Side-chain replacements in a nanobody against a cyanobacterial SH3 domain-containing protein

The target is an SH3 domain-containing protein from Cyanobacteriota, and the sequence used here may be just one domain of it. The binder is a nanobody (VHH) of 113 residues. Every structure and every effect on binding described here is a computational prediction, and none has been measured.

Target sequence: MMDVAPITVARGEYATLTSRDWDSPINVRDEASTRAYARHIAYAGDRVEVLDRTVSSDGYMWYFVRFTISNATGWIRGDFVALDSEYSRY

Starting nanobody: EVQLVESGGGVVQPGGSLRLSCVASRISFNLDNMAWYRQTPGNQRDWLATIFNPRLIFYADSVKGRFTVSRDNAKNTVYLQMNSLRPEDTALYYCRDLITEYWGQGTLVTVSS

Co-folded model of the target and the binder:
Amino acid sequence: MMDVAPITVARGEYATLTSRDWDSPINVRDEASTRAYARHIAYAGDRVEVLDRTVSSDGYMWYFVRFTISNATGWIRGDFVALDSEYSRY
Amino acid sequence: EVQLVESGGGVVQPGGSLRLSCVASRISFNLDNMAWYRQTPGNQRDWLATIFNPRLIFYADSVKGRFTVSRDNAKNTVYLQMNSLRPEDTALYYCRDLITEYWGQGTLVTVSS
């Protein structure tokens, strides 16, 4: 069993998607796993609301998000998510 | 390309301690997404701990309270401090850069009475 604190998602937690290669697609997946089906593609700069987070059994952080414009939802690997509360840099 | 070199493995008695090091070369950024794993013969690699972002560190239940991850960005090094070692901790220990998905070569830890 993973040793993480219970994940609590505060109301109104927002983020901007980020990528090292600004044109590279970001997979939006059905599950918090690198093996999961990528239902949608997103890009750096897209705005999302963070609804949940978890650490998968292979050690990756994941965020469950809702896209603010489309209301689409899915899991995104945490290194592509720049939380407003973390003061991320570009 | 990223190169990761683990060191610090060895033979130790139960209840003992070891500190493993993972030196990263050719990384152009901070050590913000690094993880430790271990593997016994014939088994998959088991996740142990992750550094995610400068502020978040997660541990597998099997090592919580006994293992501590830390890093020194000036030396491009991630550490795994292992205390209260048990025979079941005997394994090859690997670090991984979660962004590039590269693995190190592994360092052997043997805990034997």

Residues are numbered sequentially along each chain, without an antibody numbering scheme. The site on the target includes a stretch of strand and loop from Val55 to Tyr63, a segment from Arg77 to Asp79, and Glu86. It mixes hydrophobic side chains with charged groups and accessible backbone.

The starting nanobody meets this site with its framework, CDR2 and CDR3. Its Tyr37 and Thr50 hydrogen-bond to the backbone of target Asp58 and Gly59, respectively, while its Trp47 covers those residues and Val55. Its Glu101 forms a salt bridge with target Arg77. Each variant is made from the baseline, meaning the best design so far, and is compared with it.

Variant 1. Y59S in CDR2 and L98T in CDR3 together move predicted binding downward. In the baseline, binder Tyr59 has no steady contact with the target, whereas Leu98 rests against target Tyr60 and hydrogen-bonds to it through the backbone. The variant cannot be placed on the target reliably, so its contacts are unknown. A shorter, more polar threonine may cover the Tyr60 ring less well, but either replacement could be responsible. The starting design remains the baseline.

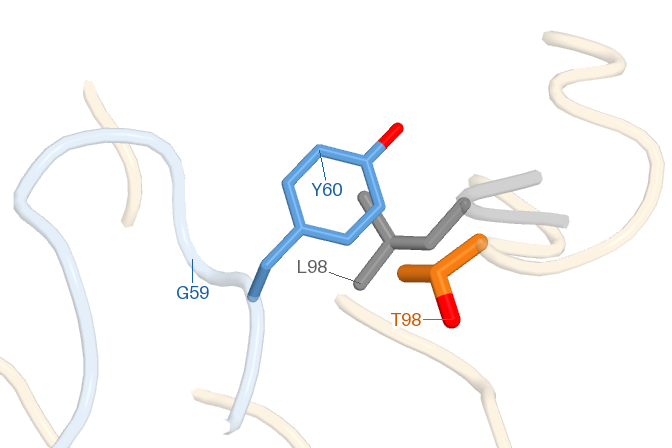
The L98T replacement near target Gly59 and Tyr60, with the old side chain in gray, the new one in orange and target residues in blue. In every panel, a dashed line is a polar contact in that particular model; the text follows the consensus of the predictions, so the two can differ.

Variant 2. With F58W in CDR2, engagement of the target is predicted to wane. Binder Phe58 lies against target Val55 and Met61, a hydrophobic pair well suited to a nonpolar ring. With tryptophan there, no dependable complex emerges. Its larger double ring may be the wrong shape for this patch, and Phe58 stays.

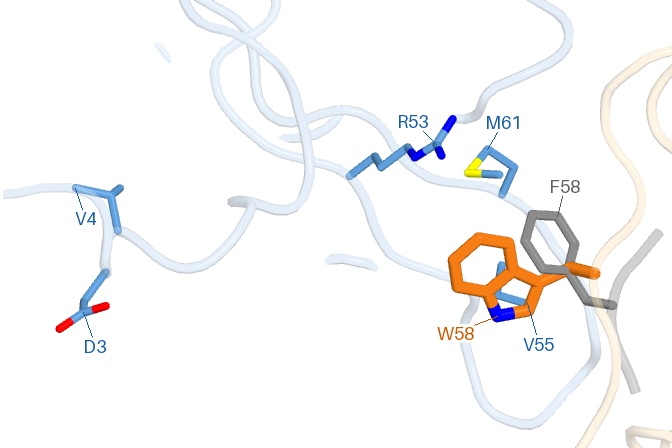
The F58W replacement with target Arg53, Val55 and Met61.

Variant 3. L98G is expected to leave the nanobody less able to bind. Glycine removes the side chain that leans on target Tyr60, and the variant's position on the target becomes uncertain. Glycine could in principle keep the backbone hydrogen bond, so the likely costs are lost hydrophobic contact and a more flexible CDR3. This single replacement shows that Leu98 matters to the prediction on its own, and the leucine is kept.

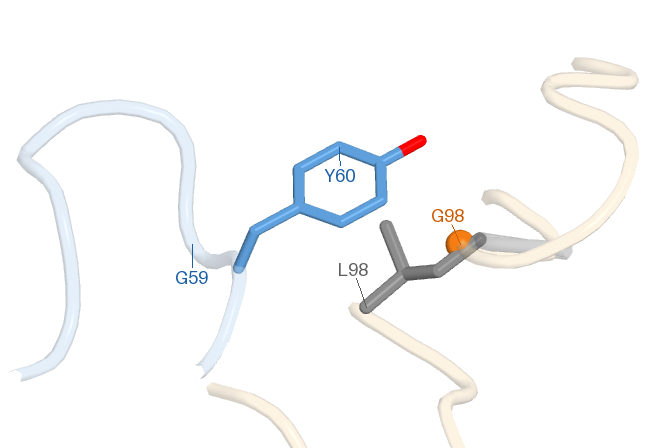
The L98G variant laid onto the earlier design's pose, beside target Gly59 and Tyr60.

Variant 4. After F58Y, predicted binding is reduced. Tyrosine keeps the ring that meets target Val55 and Met61 and adds only a hydroxyl, yet the model no longer settles on a binding arrangement. The hydroxyl may lack room or a polar partner. Together with the tryptophan result, this suggests that being aromatic is not enough here. The baseline is unchanged.

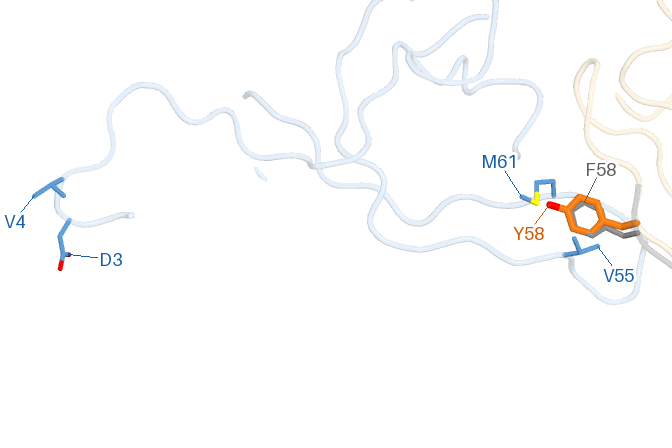
The F58Y replacement with target Asp3, Val4, Val55 and Met61.

Variant 5. In terms of predicted binding, F29L in CDR1 is about level with the baseline. Neither phenylalanine nor leucine touches the target consistently here, which fits the neutral result. Elsewhere, binder Asn53 loses its hydrogen bond to target Glu86 without an evident penalty. The replacement is not carried forward.

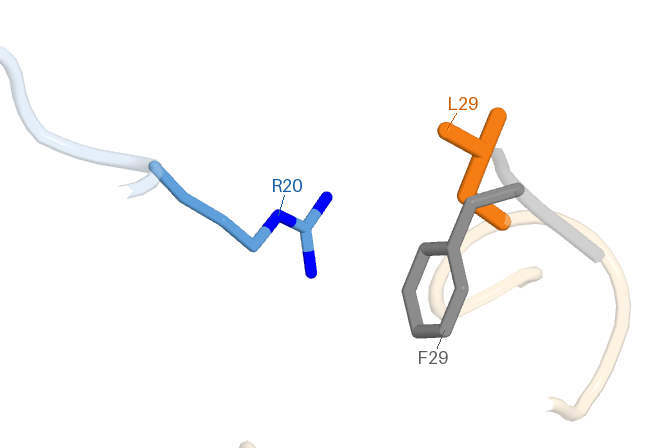
The F29L replacement near target Arg20.

Variant 6. Per the model, F52H in CDR2 moves binding upward. Binder Phe52 sits against target Met61, Tyr63 and Gly78. Histidine keeps those contacts and adds a hydrogen bond to Tyr63, while binder Asn33 comes to rest against target Asp79. The gain probably arises because histidine offers both a flat ring for packing and nitrogen atoms able to pair with a tyrosine hydroxyl. This variant becomes the baseline.

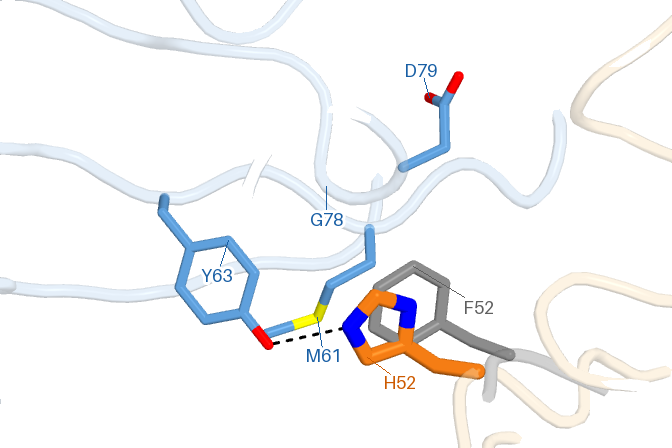
The F52H replacement among target Met61, Tyr63, Gly78 and Asp79.

Variant 7. With L31I in CDR1, modelled engagement of the target weakens. Binder Leu31 has no lasting target contact, and the isoleucine variant yields no trustworthy complex, so the contacts do not explain the loss. Isoleucine branches closer to the backbone and might alter the loop's shape. Leu31 is retained.

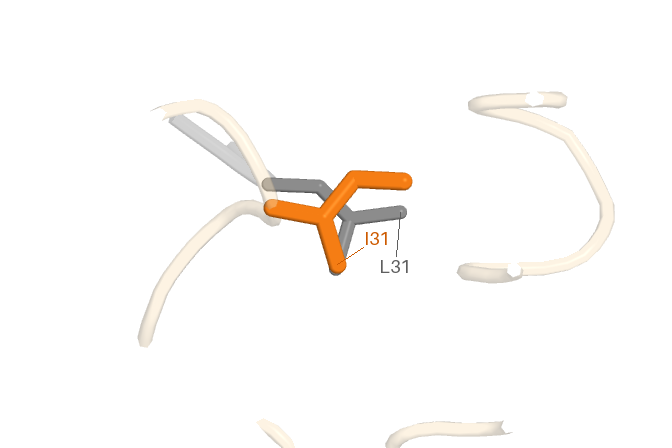
The L31I replacement, with no target residue close enough to be drawn.

Variant 8. F58W, now made alongside His52, is expected to leave the nanobody far less able to bind. Phe58 still contacts target Val55 and Met61 in this baseline, and tryptophan again leaves the docking uncertain. A loss in both backgrounds strengthens the inference that the bulkier ring fits poorly. Phe58 stays.

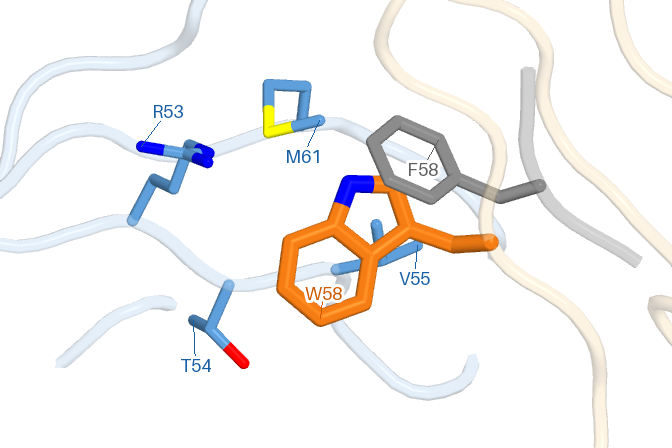
The F58W replacement with target Arg53, Thr54, Val55 and Met61.

Variant 9. After N53S in CDR2 and I99K in CDR3, predicted binding improves. In the baseline, binder Asn53 only grazes target Glu86, whereas the shorter Ser53 sits against it and forms a hydrogen bond. Binder Ile99, which lay beside target Asp79 at the start, rests on Arg20 in this baseline. Lys99 merely brushes Arg20, Arg77 and Asp79, and neighboring binder Thr100 takes up contact with Arg20. A serine hydroxyl pairing with a carboxylate is a plausible source of the gain, but the two replacements are not tested separately. Both enter the baseline.

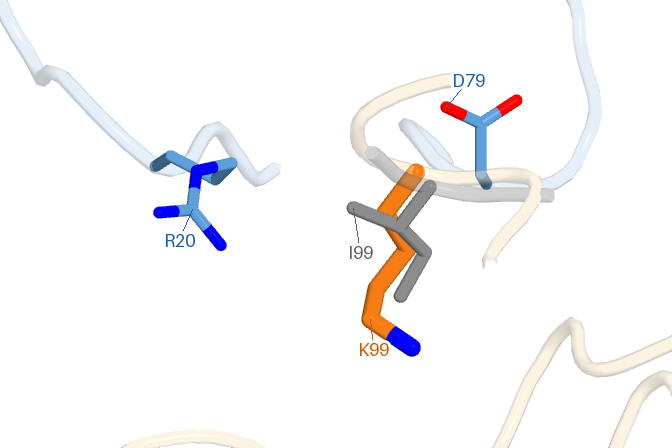
The I99K replacement near target Arg20 and Asp79.

Variant 10. K99F is a predicted improvement over the baseline. Where lysine made only glancing contacts, Phe99 lies against target Arg20 and Phe80 and hydrogen-bonds to Arg77 through its backbone. An aromatic ring can pack with both an arginine and another ring, and it avoids placing a positive charge near the target's arginines, which may explain the gain.

The interface also shifts elsewhere. Binder Asp97 gains a salt bridge with target Arg20 as Thr100 loses its packing there. In CDR2, Ser53 now meets target Tyr87 and Leu56 meets target Glu86. Phe99 is carried forward.

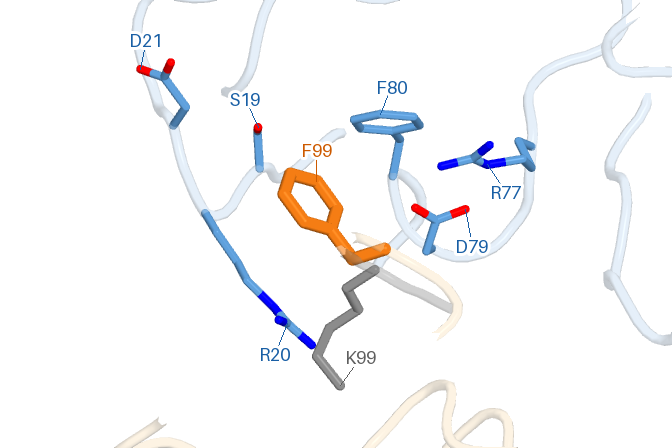
The K99F replacement among target Arg20, Arg77, Asp79 and Phe80.

Variant 11. Per the model, P54S in CDR2 moves binding sharply downward. Binder Pro54 rests against target Tyr87, and with serine no reliable complex is found. Proline both presents a nonpolar ring to the tyrosine and restricts the backbone, so serine may cost the loop contact and rigidity at once. Pro54 is kept.

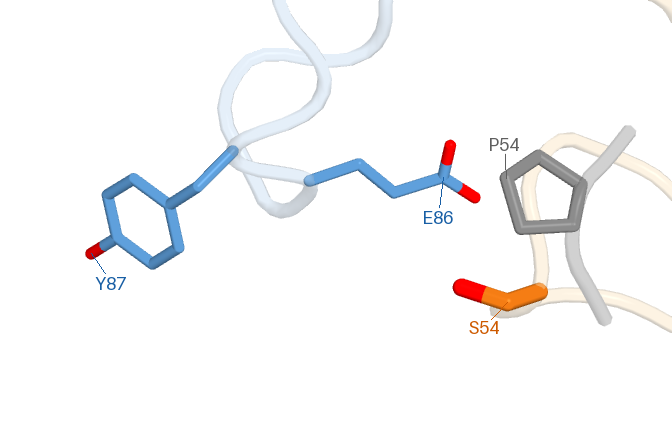
The P54S replacement beside target Glu86 and Tyr87.

Variant 12. With R55G in CDR2, predicted engagement of the target falls steeply. Binder Arg55 lies along target Glu86, forms a salt bridge with it and hydrogen-bonds to the backbone of target Ser85. Of this residue's contacts, only a hydrogen bond from its own backbone to Glu86 survives in Gly55. Binder Phe99 gains contact with target Asp79, but that does not compensate. The long, positively charged side chain appears to anchor CDR2 at this acidic spot, and it stays.

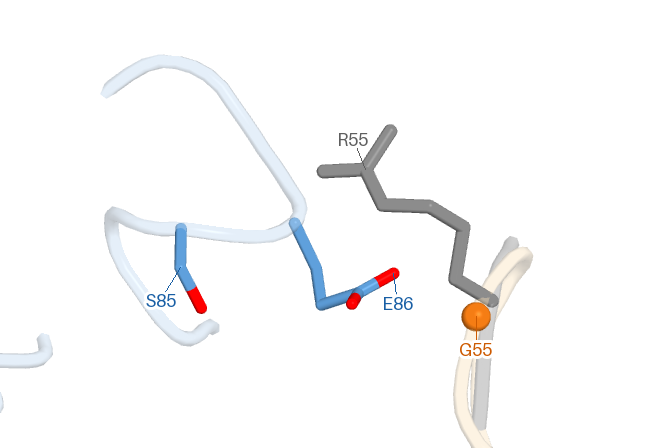
The R55G replacement beside target Ser85 and Glu86.

Variant 13. D32N in CDR1 and T100Q in CDR3 are expected to leave the nanobody much less able to bind. Binder Asp32 both lies against target Tyr87 and hydrogen-bonds to it, while Asn32 keeps only the hydrogen bond. Gln100, like Thr100, just skims target Arg20. Nearby, binder Leu98 and Phe99 lose their backbone hydrogen bonds to target Arg77, although Phe99 gains contact with Asp79. A displaced CDR3 or a looser fit at Tyr87 could account for the loss, so neither replacement can be singled out. Neither is adopted.

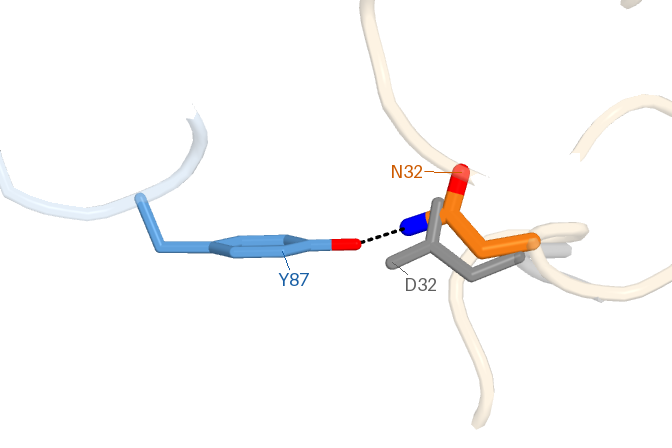
The D32N replacement beside target Tyr87.

Variant 14. After L56A in CDR2, predicted binding is greatly reduced. Binder Leu56 leans on target Glu86, whereas alanine makes no stable target contact. Binder Ser53 also loses its packing against Glu86, and Arg55 loses its backbone hydrogen bond to it. The leucine seems to help seat the whole loop, illustrating how a hydrophobic side chain can support polar contacts around a charged residue. Leu56 is retained.

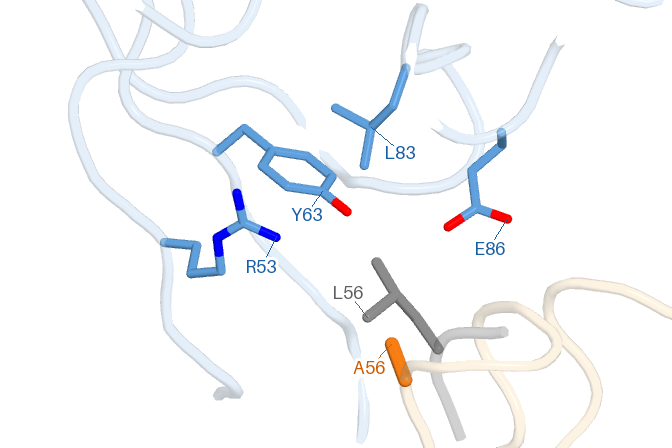
The L56A replacement with target Arg53, Tyr63, Leu83 and Glu86.

Variant 15. F58L with L98Y is a large predicted step backward. In the baseline, binder Phe58 covers target Val55 and Met61, while Leu98 contacts target Tyr60 and makes backbone hydrogen bonds to Tyr60 and Arg77. The variant has no well-defined placement on the target. Leucine may underfill the first site and tyrosine may crowd the second, though their effects cannot be separated. The baseline stands.

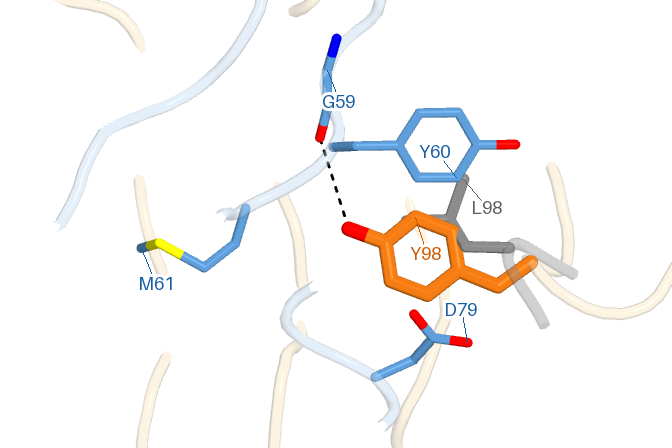
The L98Y replacement with target Gly59, Tyr60, Met61 and Asp79.

Variant 16. Per the model, S53L with R55G moves binding far downward. Leucine removes the hydroxyl with which binder Ser53 can bond to target Glu86 and adds bulk beside Glu86 and Tyr87. Glycine removes the Arg55 salt bridge, and the resulting complex is too uncertain to interpret. Because R55G alone already causes a large predicted loss, the contribution of S53L is unclear. Neither replacement is kept.

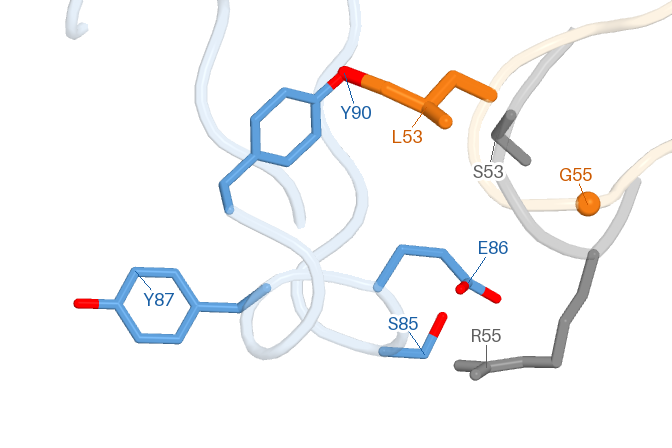
The S53L and R55G replacements near target Ser85, Glu86, Tyr87 and Tyr90.

The best design overall is variant 10, which differs from the start by F52H, N53S and I99F, the last reached by way of lysine. It is predicted to bind far better than the starting nanobody, and its interface is modelled with confidence.

Final nanobody: EVQLVESGGGVVQPGGSLRLSCVASRISFNLDNMAWYRQTPGNQRDWLATIHSPRLIFYADSVKGRFTVSRDNAKNTVYLQMNSLRPEDTALYYCRDLFTEYWGQGTLVTVSS

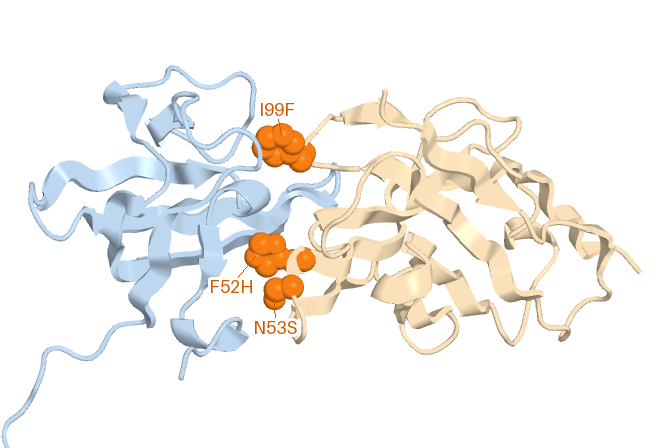
The whole final complex, with the target in pale blue, the binder in pale orange and the side chains that differ from the start as orange spheres.

For this target, the predictions favor closely fitted side chains on the hydrophobic patches. The binder does best with phenylalanine at position 58 against target Val55 and Met61, leucine at 98 against Tyr60, and phenylalanine at 99 against Arg20 and Phe80. At position 52, histidine is preferred to phenylalanine, probably because it both packs and hydrogen-bonds with target Tyr63.

Around target Glu86 and Tyr87, the predictions favor a positively charged Arg55, a rigid Pro54 and a hydrophobic Leu56. Ser53 and Asp32 supply hydrogen bonds there, although neither is tested alone. Binder Asp97 and Glu101 offer negative charges to target Arg20 and Arg77, and framework Tyr37 and Trp47 join Thr50 in holding the target's Asp58–Gly59 turn. Those positions are never varied, so their importance is inferred only from contacts.

The predictions argue against enlarging Phe58 or adding a hydroxyl to it, and against trimming Pro54, Arg55, Leu56 or Leu98 to small residues. They also advise care away from the contact surface, where even a change as mild as L31I can lower predicted binding.